# Editing a nanobody against a Fremauxvirus structural protein

The target is a structural protein from Fremauxvirus, possibly a single domain of it.

Target sequence: MAEDTTKILDEVKSGIGFSSTISENDVSFDGDLIPIIDGCLGELYQKGVGTPYPNRLMKNKRLTWDTFFGSDETHDRSDAILYVITKTKILFDPPLPATMNAMIEASREALWRAGVEFDIL

Starting nanobody, numbered sequentially: EVQLVESGGGLVQPGGSLRLSCAASGRTSGVILMGWFRQAPGKGRELVASIKVLSGRTYYPDSVEGRFTISRDNAKRMVYLQMNSLRAEDTAVYYCAALDFSSDFDLKEYWGQGTQVTVSS

Folding the sequences together gives this model.
Amino acid sequence: MAEDTTKILDEVKSGIGFSSTISENDVSFDGDLIPIIDGCLGELYQKGVGTPYPNRLMKNKRLTWDTFFGSDETHDRSDAILYVITKTKILFDPPLPATMNAMIEASREALWRAGVEFDIL
Amino acid sequence: EVQLVESGGGLVQPGGSLRLSCAASGRTSGVILMGWFRQAPGKGRELVASIKVLSGRTYYPDSVEGRFTISRDNAKRMVYLQMNSLRAEDTAVYYCAALDFSSDFDLKEYWGQGTQVTVSS
């Protein structure tokens, strides 16, 4: 059985464009990112996706997707993860205004699709 | 609500320098992007510098690249525009602007009142 031990913080940082450099700058934004990501996880939970507090980065910086989703392997996680990454990107490193609306729409739709996916059972 | 107040404008000779300041107050926690715009008489408002609040990445159009520098002081809630090698065509009213992104996926723009910069012999 494949256990998904991927850490939420690491995957989100990769998804928003952090390099895999060995520079200490790789962790310098964790204090800014953790509250943003936890807000996204809370919004997912309000839509029926994932688990409640205290499964949040503020309590466990090494929180994995598997722990957040509660080991639920019957649902596709991809839209929920896309929502977290895109909204974090908008807040942390927003694109130029010309492309901003498209990313906002993609993030909004991902949140909606995640809610539909997890509500089917 | 975000309130923005500019200062530092004035009269300067060609080749001179000025530093504009923008003080931000109110509920600034949702602000993702801040910038400076300028409007010359009879012309539209044009972006001259922007800074992403969390990542710190900056943008400049070609007309000011290398001459203008935007910076931010988080502790003082200040944004600055250092303008060097000023030219007559830089004469304009300069506006500070902030872009706020809400949890409802709404963007809101906030603008200062403007500060006059005049580059003249």

All structures and changes in binding described here come from computation, and none has been checked by experiment.

## Nonpolar contacts and nearby polar residues

The binder's Leu54 in CDR2 touches target Ile36 and Phe92. In CDR3, Phe101 lies against target Lys87, Ile90, Leu91 and Ile104, while Ser103 grazes Glu43 and Lys87. What does L54I + F101V + S103T do?

Result: Predicted binding is weaker, and the variant has no reliable placement on the target. Valine may be too short to cover the ring's patch, although any of the edits could be responsible.

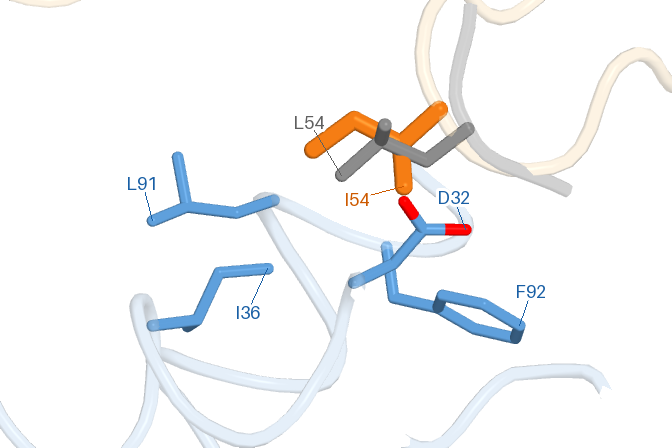
L54I near target Ile36 and Phe92, with the old side chain gray, the new one orange and target residues blue, as in all close-ups. Throughout, dashed lines are the polar contacts of just the one model drawn; the text goes by what most predictions agree on, which may be fewer bonds.

The binder's Leu107, in CDR3, rests on target Met100 and Ile104. How does L107R fare?

Result: The edit is computed to be unfavorable, with no dependable binding geometry. These nonpolar neighbors probably offer little to compensate a charged group for losing water.

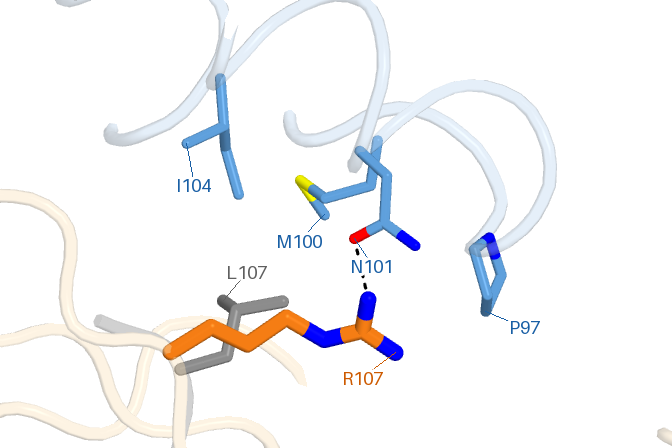
L107R with target Pro97, Met100, Asn101 and Ile104.

Binder Leu54 still meets target Ile36 and Phe92, Phe101 covers the Ile90 patch, and Ser103 sits near Glu43. What happens with L54P + F101L + S103D?

Result: This is a much poorer predicted binder, and its position is uncertain. Proline could distort CDR2, leucine lacks a flat ring, and aspartate might repel target Glu43, but these effects cannot be separated.

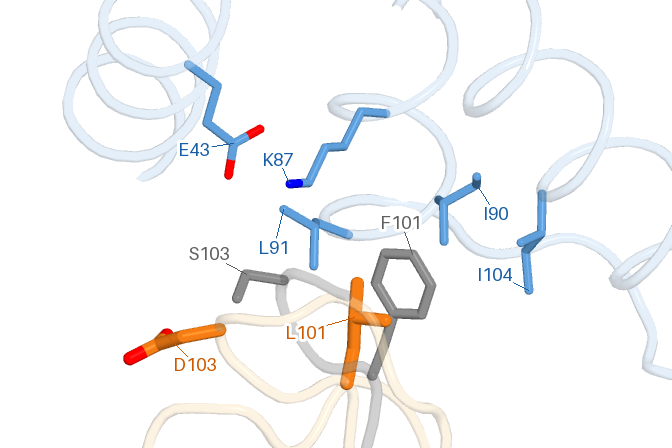
F101L + S103D, overlaid on the parent's pose, with target Glu43, Lys87, Ile90, Leu91 and Ile104.

Binder Ser103 only brushes target Glu43 and Lys87, and Asp104 has a similarly faint contact with Arg108. What follows from S103T + D104R?

Result: Predicted binding is far weaker, and no convincing complex emerges. Such light contacts do not explain the loss, though repulsion from target Arg108 or a reshaped CDR3 might.

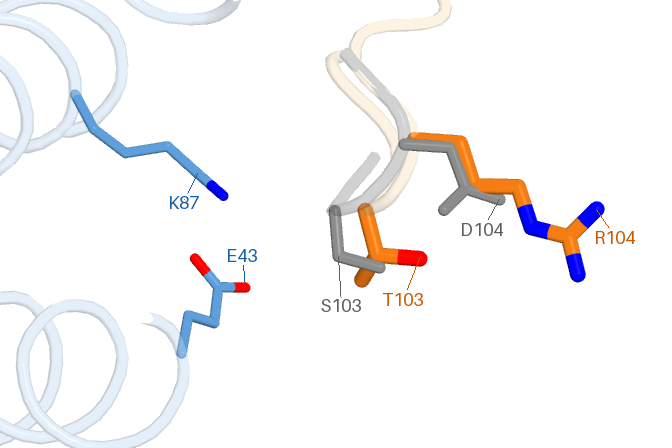
S103T + D104R with target Glu43 and Lys87.

## The helical surface around target Tyr83

Binder Phe105, in CDR3, contacts target Tyr83, Ile104, Ser107, Arg108 and Leu111, and its backbone hydrogen-bonds to Arg108. What is the effect of F105W?

Result: The edit is predicted to be beneficial, and this variant replaces the starting design as the parent sequence. Trp105 keeps target Tyr83, Ile104, Ser107 and Arg108 as neighbors and reaches Lys87, giving up Leu111 and the hydrogen bond. The broader indole probably fills this helical surface more fully.

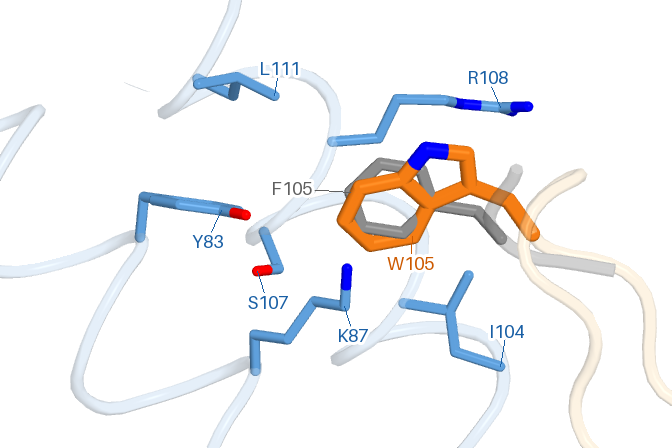
F105W among target Tyr83, Lys87, Ile104, Ser107, Arg108 and Leu111.

With the binder's Trp105 now lying between target Tyr83, Lys87, Ile104, Ser107 and Arg108, what does W105Q do?

Result: The change is computed to be strongly unfavorable and leaves the docking unresolved. Glutamine can hydrogen-bond but offers little nonpolar surface. Taken with phenylalanine and tryptophan, it suggests that this site rewards a broad aromatic face.

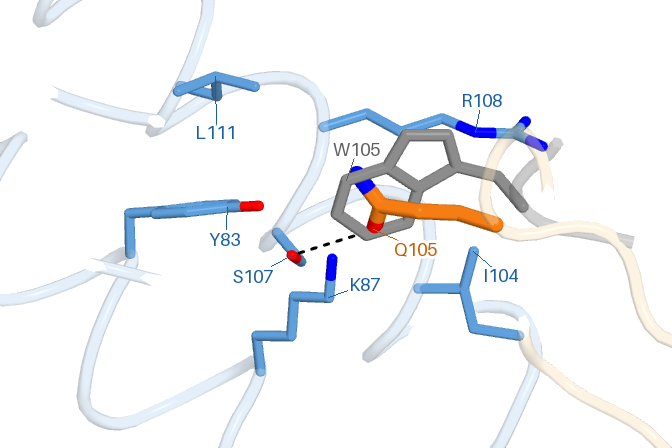
W105Q among target Tyr83, Lys87, Ile104, Ser107, Arg108 and Leu111.

## The loop around target Asp93 and its flanks

In CDR2, binder Ser55 nestles against target Phe92 and Asp93, hydrogen-bonding to Asp93 and, backbone to backbone, to Phe92. How does S55Y compare?

Result: It is predicted to be highly deleterious, with no trustworthy pose. A bulky, rigid ring may crowd the target loop and spoil the close approach that those hydrogen bonds need.

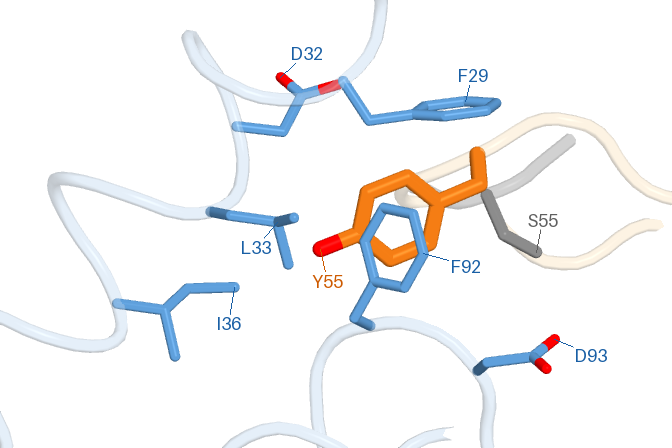
S55Y, overlaid on the parent's pose, with target Phe29, Asp32, Leu33, Ile36, Phe92 and Asp93.

In the current parent sequence, binder Leu54 touches target Phe92, and Phe101 touches Ile90, Leu91 and Ile104. What comes of L54K + F101Y?

Result: Predicted binding is much weaker, and the binder cannot be placed with confidence. Both edits bring polar groups to nonpolar contacts, so either could carry a cost for shedding water.

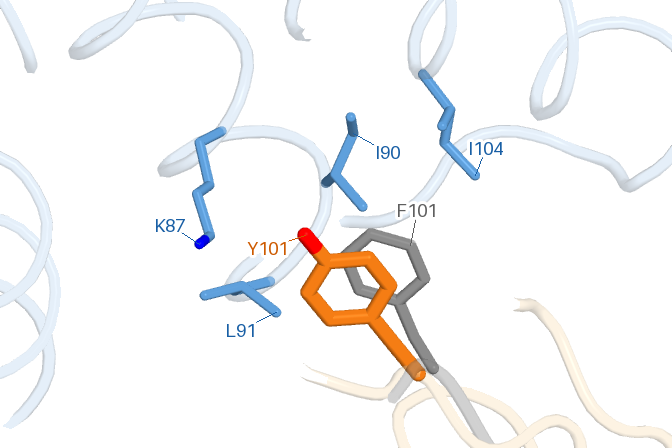
F101Y with target Lys87, Ile90, Leu91 and Ile104.

Binder Ser55 hydrogen-bonds to target Phe92 and Asp93. Nearby Arg57 forms a salt bridge with Asp93 and a hydrogen bond with Thr21, while Leu99 in CDR3 meets Met100. What about S55K + R57I + L99F?

Result: The variant is a better predicted binder and becomes the parent sequence. Lys55 forms a salt bridge with target Asp93 and still lies against Phe92, Ile57 makes no lasting contact, and Phe99 rests on Pro97. Binder Ile32, Leu33 and Tyr59 also gain contacts with target Ile90, Pro94 and Leu96, respectively. Flexible lysine may fit where tyrosine does not, and an aromatic ring suits a proline surface, but no single edit can take the credit.

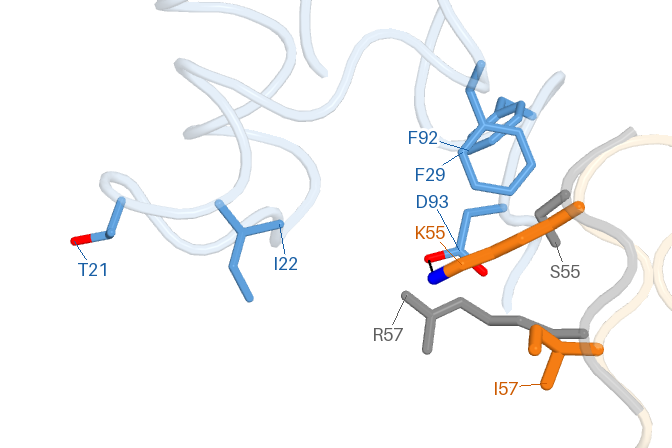
S55K + R57I with target Thr21, Ile22, Phe29, Phe92 and Asp93.

Binder Lys52, in CDR2, makes a salt bridge with target Asp93 and a hydrogen bond to the Pro94 backbone. Leu107 remains on target Met100 and Ile104. Where does K52R + L107F lead?

Result: The pair is computed to be very unfavorable, and no well-defined complex is found. Charge is preserved at one position and nonpolar character at the other, so the added bulk or altered shape of either may be the cause.

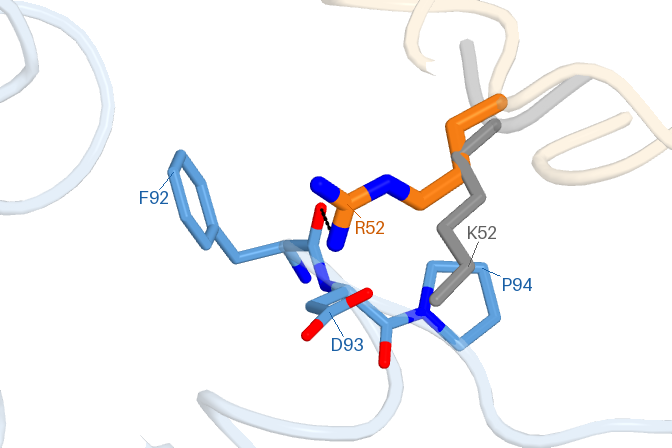
K52R with target Phe92, Asp93 and Pro94.

## The surface from target Ile90 to Ile104

The binder's Phe99 lies on target Pro97, and its Phe101 on Ile90, Leu91 and Ile104. What does F99R + F101M bring?

Result: Predicted binding is far weaker, with the binder's orientation left in doubt. Two rings give way to flexible chains, one of them charged, which plausibly fit this nonpolar surface less well.

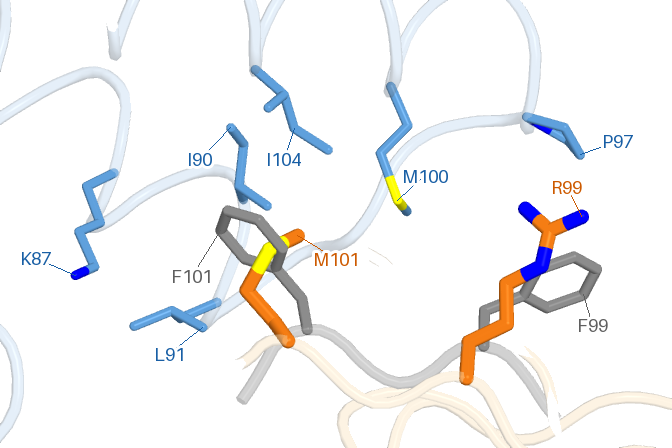
F99R + F101M with target Lys87, Ile90, Leu91, Pro97, Met100 and Ile104.

In CDR1, binder Ile32 contacts target Ile90, Leu91, Pro94 and Met100. Lys55 touches target Phe92 and pairs with Asp93. How does I32L + K55H perform?

Result: This variant is a poorer predicted binder. Leu32 loses target Met100, and binder Leu33 leaves Pro94. His55 touches target Phe29 and Phe92 and hydrogen-bonds to Asp93 and the Phe92 backbone, but forms no salt bridge. Binder Leu47, Leu54 and Leu107 newly reach target Leu96, Asp32 and Pro97, respectively, yet these gains apparently do not offset the losses.

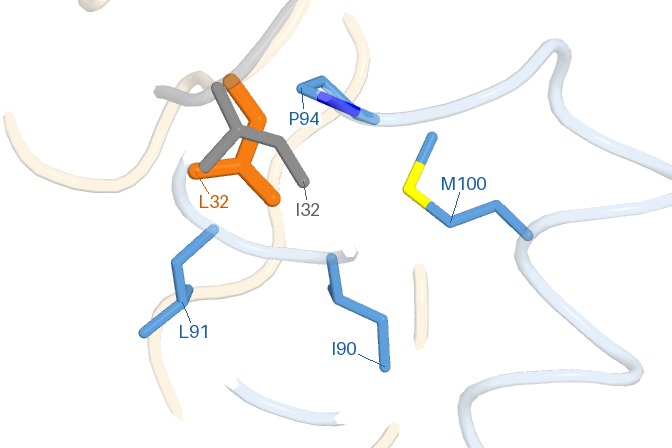
I32L with target Ile90, Leu91, Pro94 and Met100.

Binder Ser50 skims target Leu96, Tyr59 leans on that same leucine, and Leu107 covers Met100 and Ile104. What is the outcome of S50G + Y59N + L107R?

Result: The combination is predicted to be strongly deleterious and yields no credible pose. L107R is already computed to be unfavorable alone in the starting design, and uncovering target Leu96 may add to the cost.

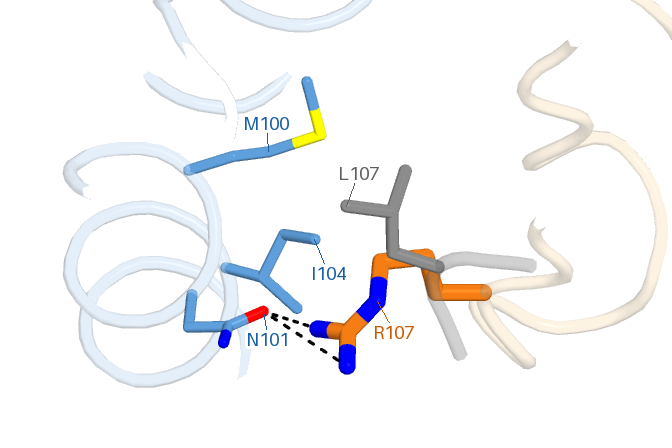
L107R with target Met100, Asn101 and Ile104.

## CDR2 and its neighbors along the target loop

Binder Ser50 is just within reach of target Leu96, Lys52 bonds to Asp93 and the Pro94 backbone, and Phe101 sits on Ile90, Leu91 and Ile104. What happens with S50V + K52L + F101T?

Result: Predicted binding is much weaker. Val50 packs against target Leu96, and Leu52 stays beside Asp93 and Pro94 without the polar bonds. Thr101 hardly reaches target Leu91 and Ile104. Binder Trp105 leaves Tyr83 for Ile90 and Leu91 and hydrogen-bonds to Ser107, while Ile32 loses Leu91. The shift suggests that tryptophan moves into space vacated by Phe101, although the cause of the drop is not isolated.

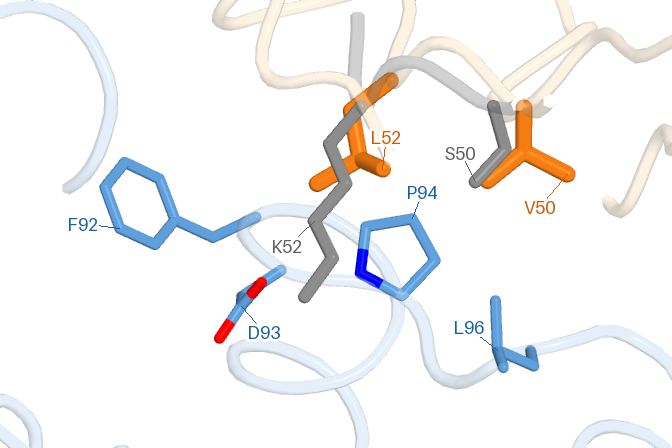
S50V + K52L with target Phe92, Asp93, Pro94 and Leu96.

Binder Lys52 still engages target Asp93 and Pro94, whereas Ile57 has no persistent partner. What does K52A + I57R do?

Result: The pair is computed to be favorable and is carried into the parent sequence. Ala52 touches target Pro94. The restored Arg57 takes over both the salt bridge to Asp93 and the hydrogen bond to the Pro94 backbone, despite approaching the like charge of target Lys89. A small residue at 52 may give arginine room to make these bonds.

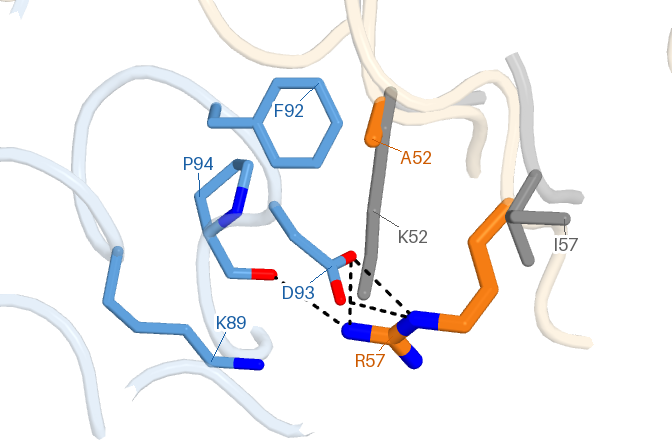
K52A + I57R with target Lys89, Phe92, Asp93 and Pro94.

Binder Ile32 spans target Ile90, Leu91, Pro94 and Met100, and Leu54 rests on Phe92. How does I32A + L54F turn out?

Result: It is a far poorer predicted binder. Ala32 retains only target Leu91, while Phe54 touches Asp32 and Ile36 as well as Phe92. Binder Trp105 gains a backbone hydrogen bond and Asp106 a salt bridge, both with target Arg108, and Arg57 moves away from Lys89. The lost packing at binder position 32 may outweigh all this, though Phe54 could also contribute.

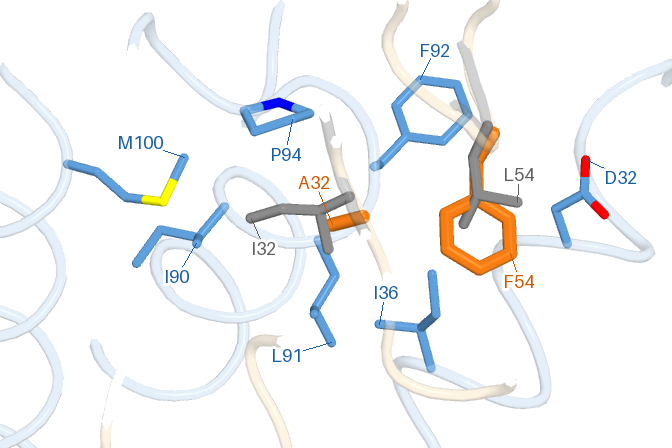
I32A + L54F with target Asp32, Ile36, Ile90, Leu91, Phe92, Pro94 and Met100.

## What the predictions favor

The best design is the K52A + I57R variant, which differs from the start by K52A + S55K + L99F + F105W. Its predicted binding is far stronger than the start's, and its interface is modelled with confidence.

Final sequence: EVQLVESGGGLVQPGGSLRLSCAASGRTSGVILMGWFRQAPGKGRELVASIAVLKGRTYYPDSVEGRFTISRDNAKRMVYLQMNSLRAEDTAVYYCAAFDFSSDWDLKEYWGQGTQVTVSS

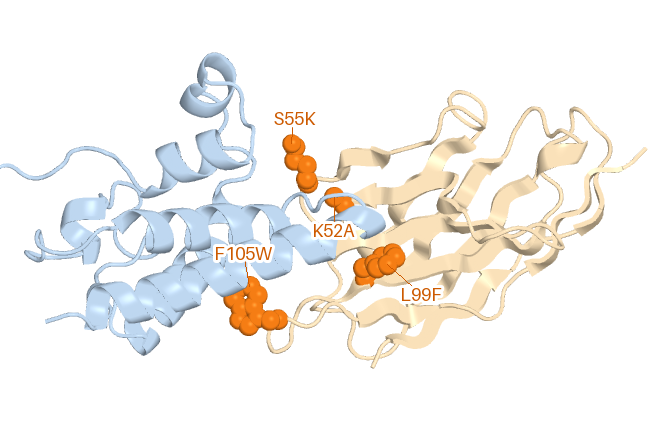
The final complex, with the target pale blue, the binder pale orange and side chains that differ from the start as orange spheres.

The predictions favor broad nonpolar coverage with positive charge directed at target Asp93. Binder position 105 prefers a large aromatic, with tryptophan against target Tyr83, Ser107, Arg108 and Leu111. Phe101 and Ile32 cover target Ile90 and Leu91, and Leu107 suits Met100 and Ile104. Along the target loop, binder Leu54 meets Phe92, Tyr59 meets Leu96, and Phe99 reaches the adjoining Pro97. Binder Lys55 and Arg57 supply the salt bridges to Asp93, accompanied by a small alanine at 52.

The clearest things to avoid in the binder are glutamine at 105, tyrosine at 55 and arginine at 107, each computed to be unfavorable alone. Every variant replacing Ile32, Leu54 or Phe101 also has weaker predicted binding, so the predictions favor keeping them, although that evidence comes only from combined edits.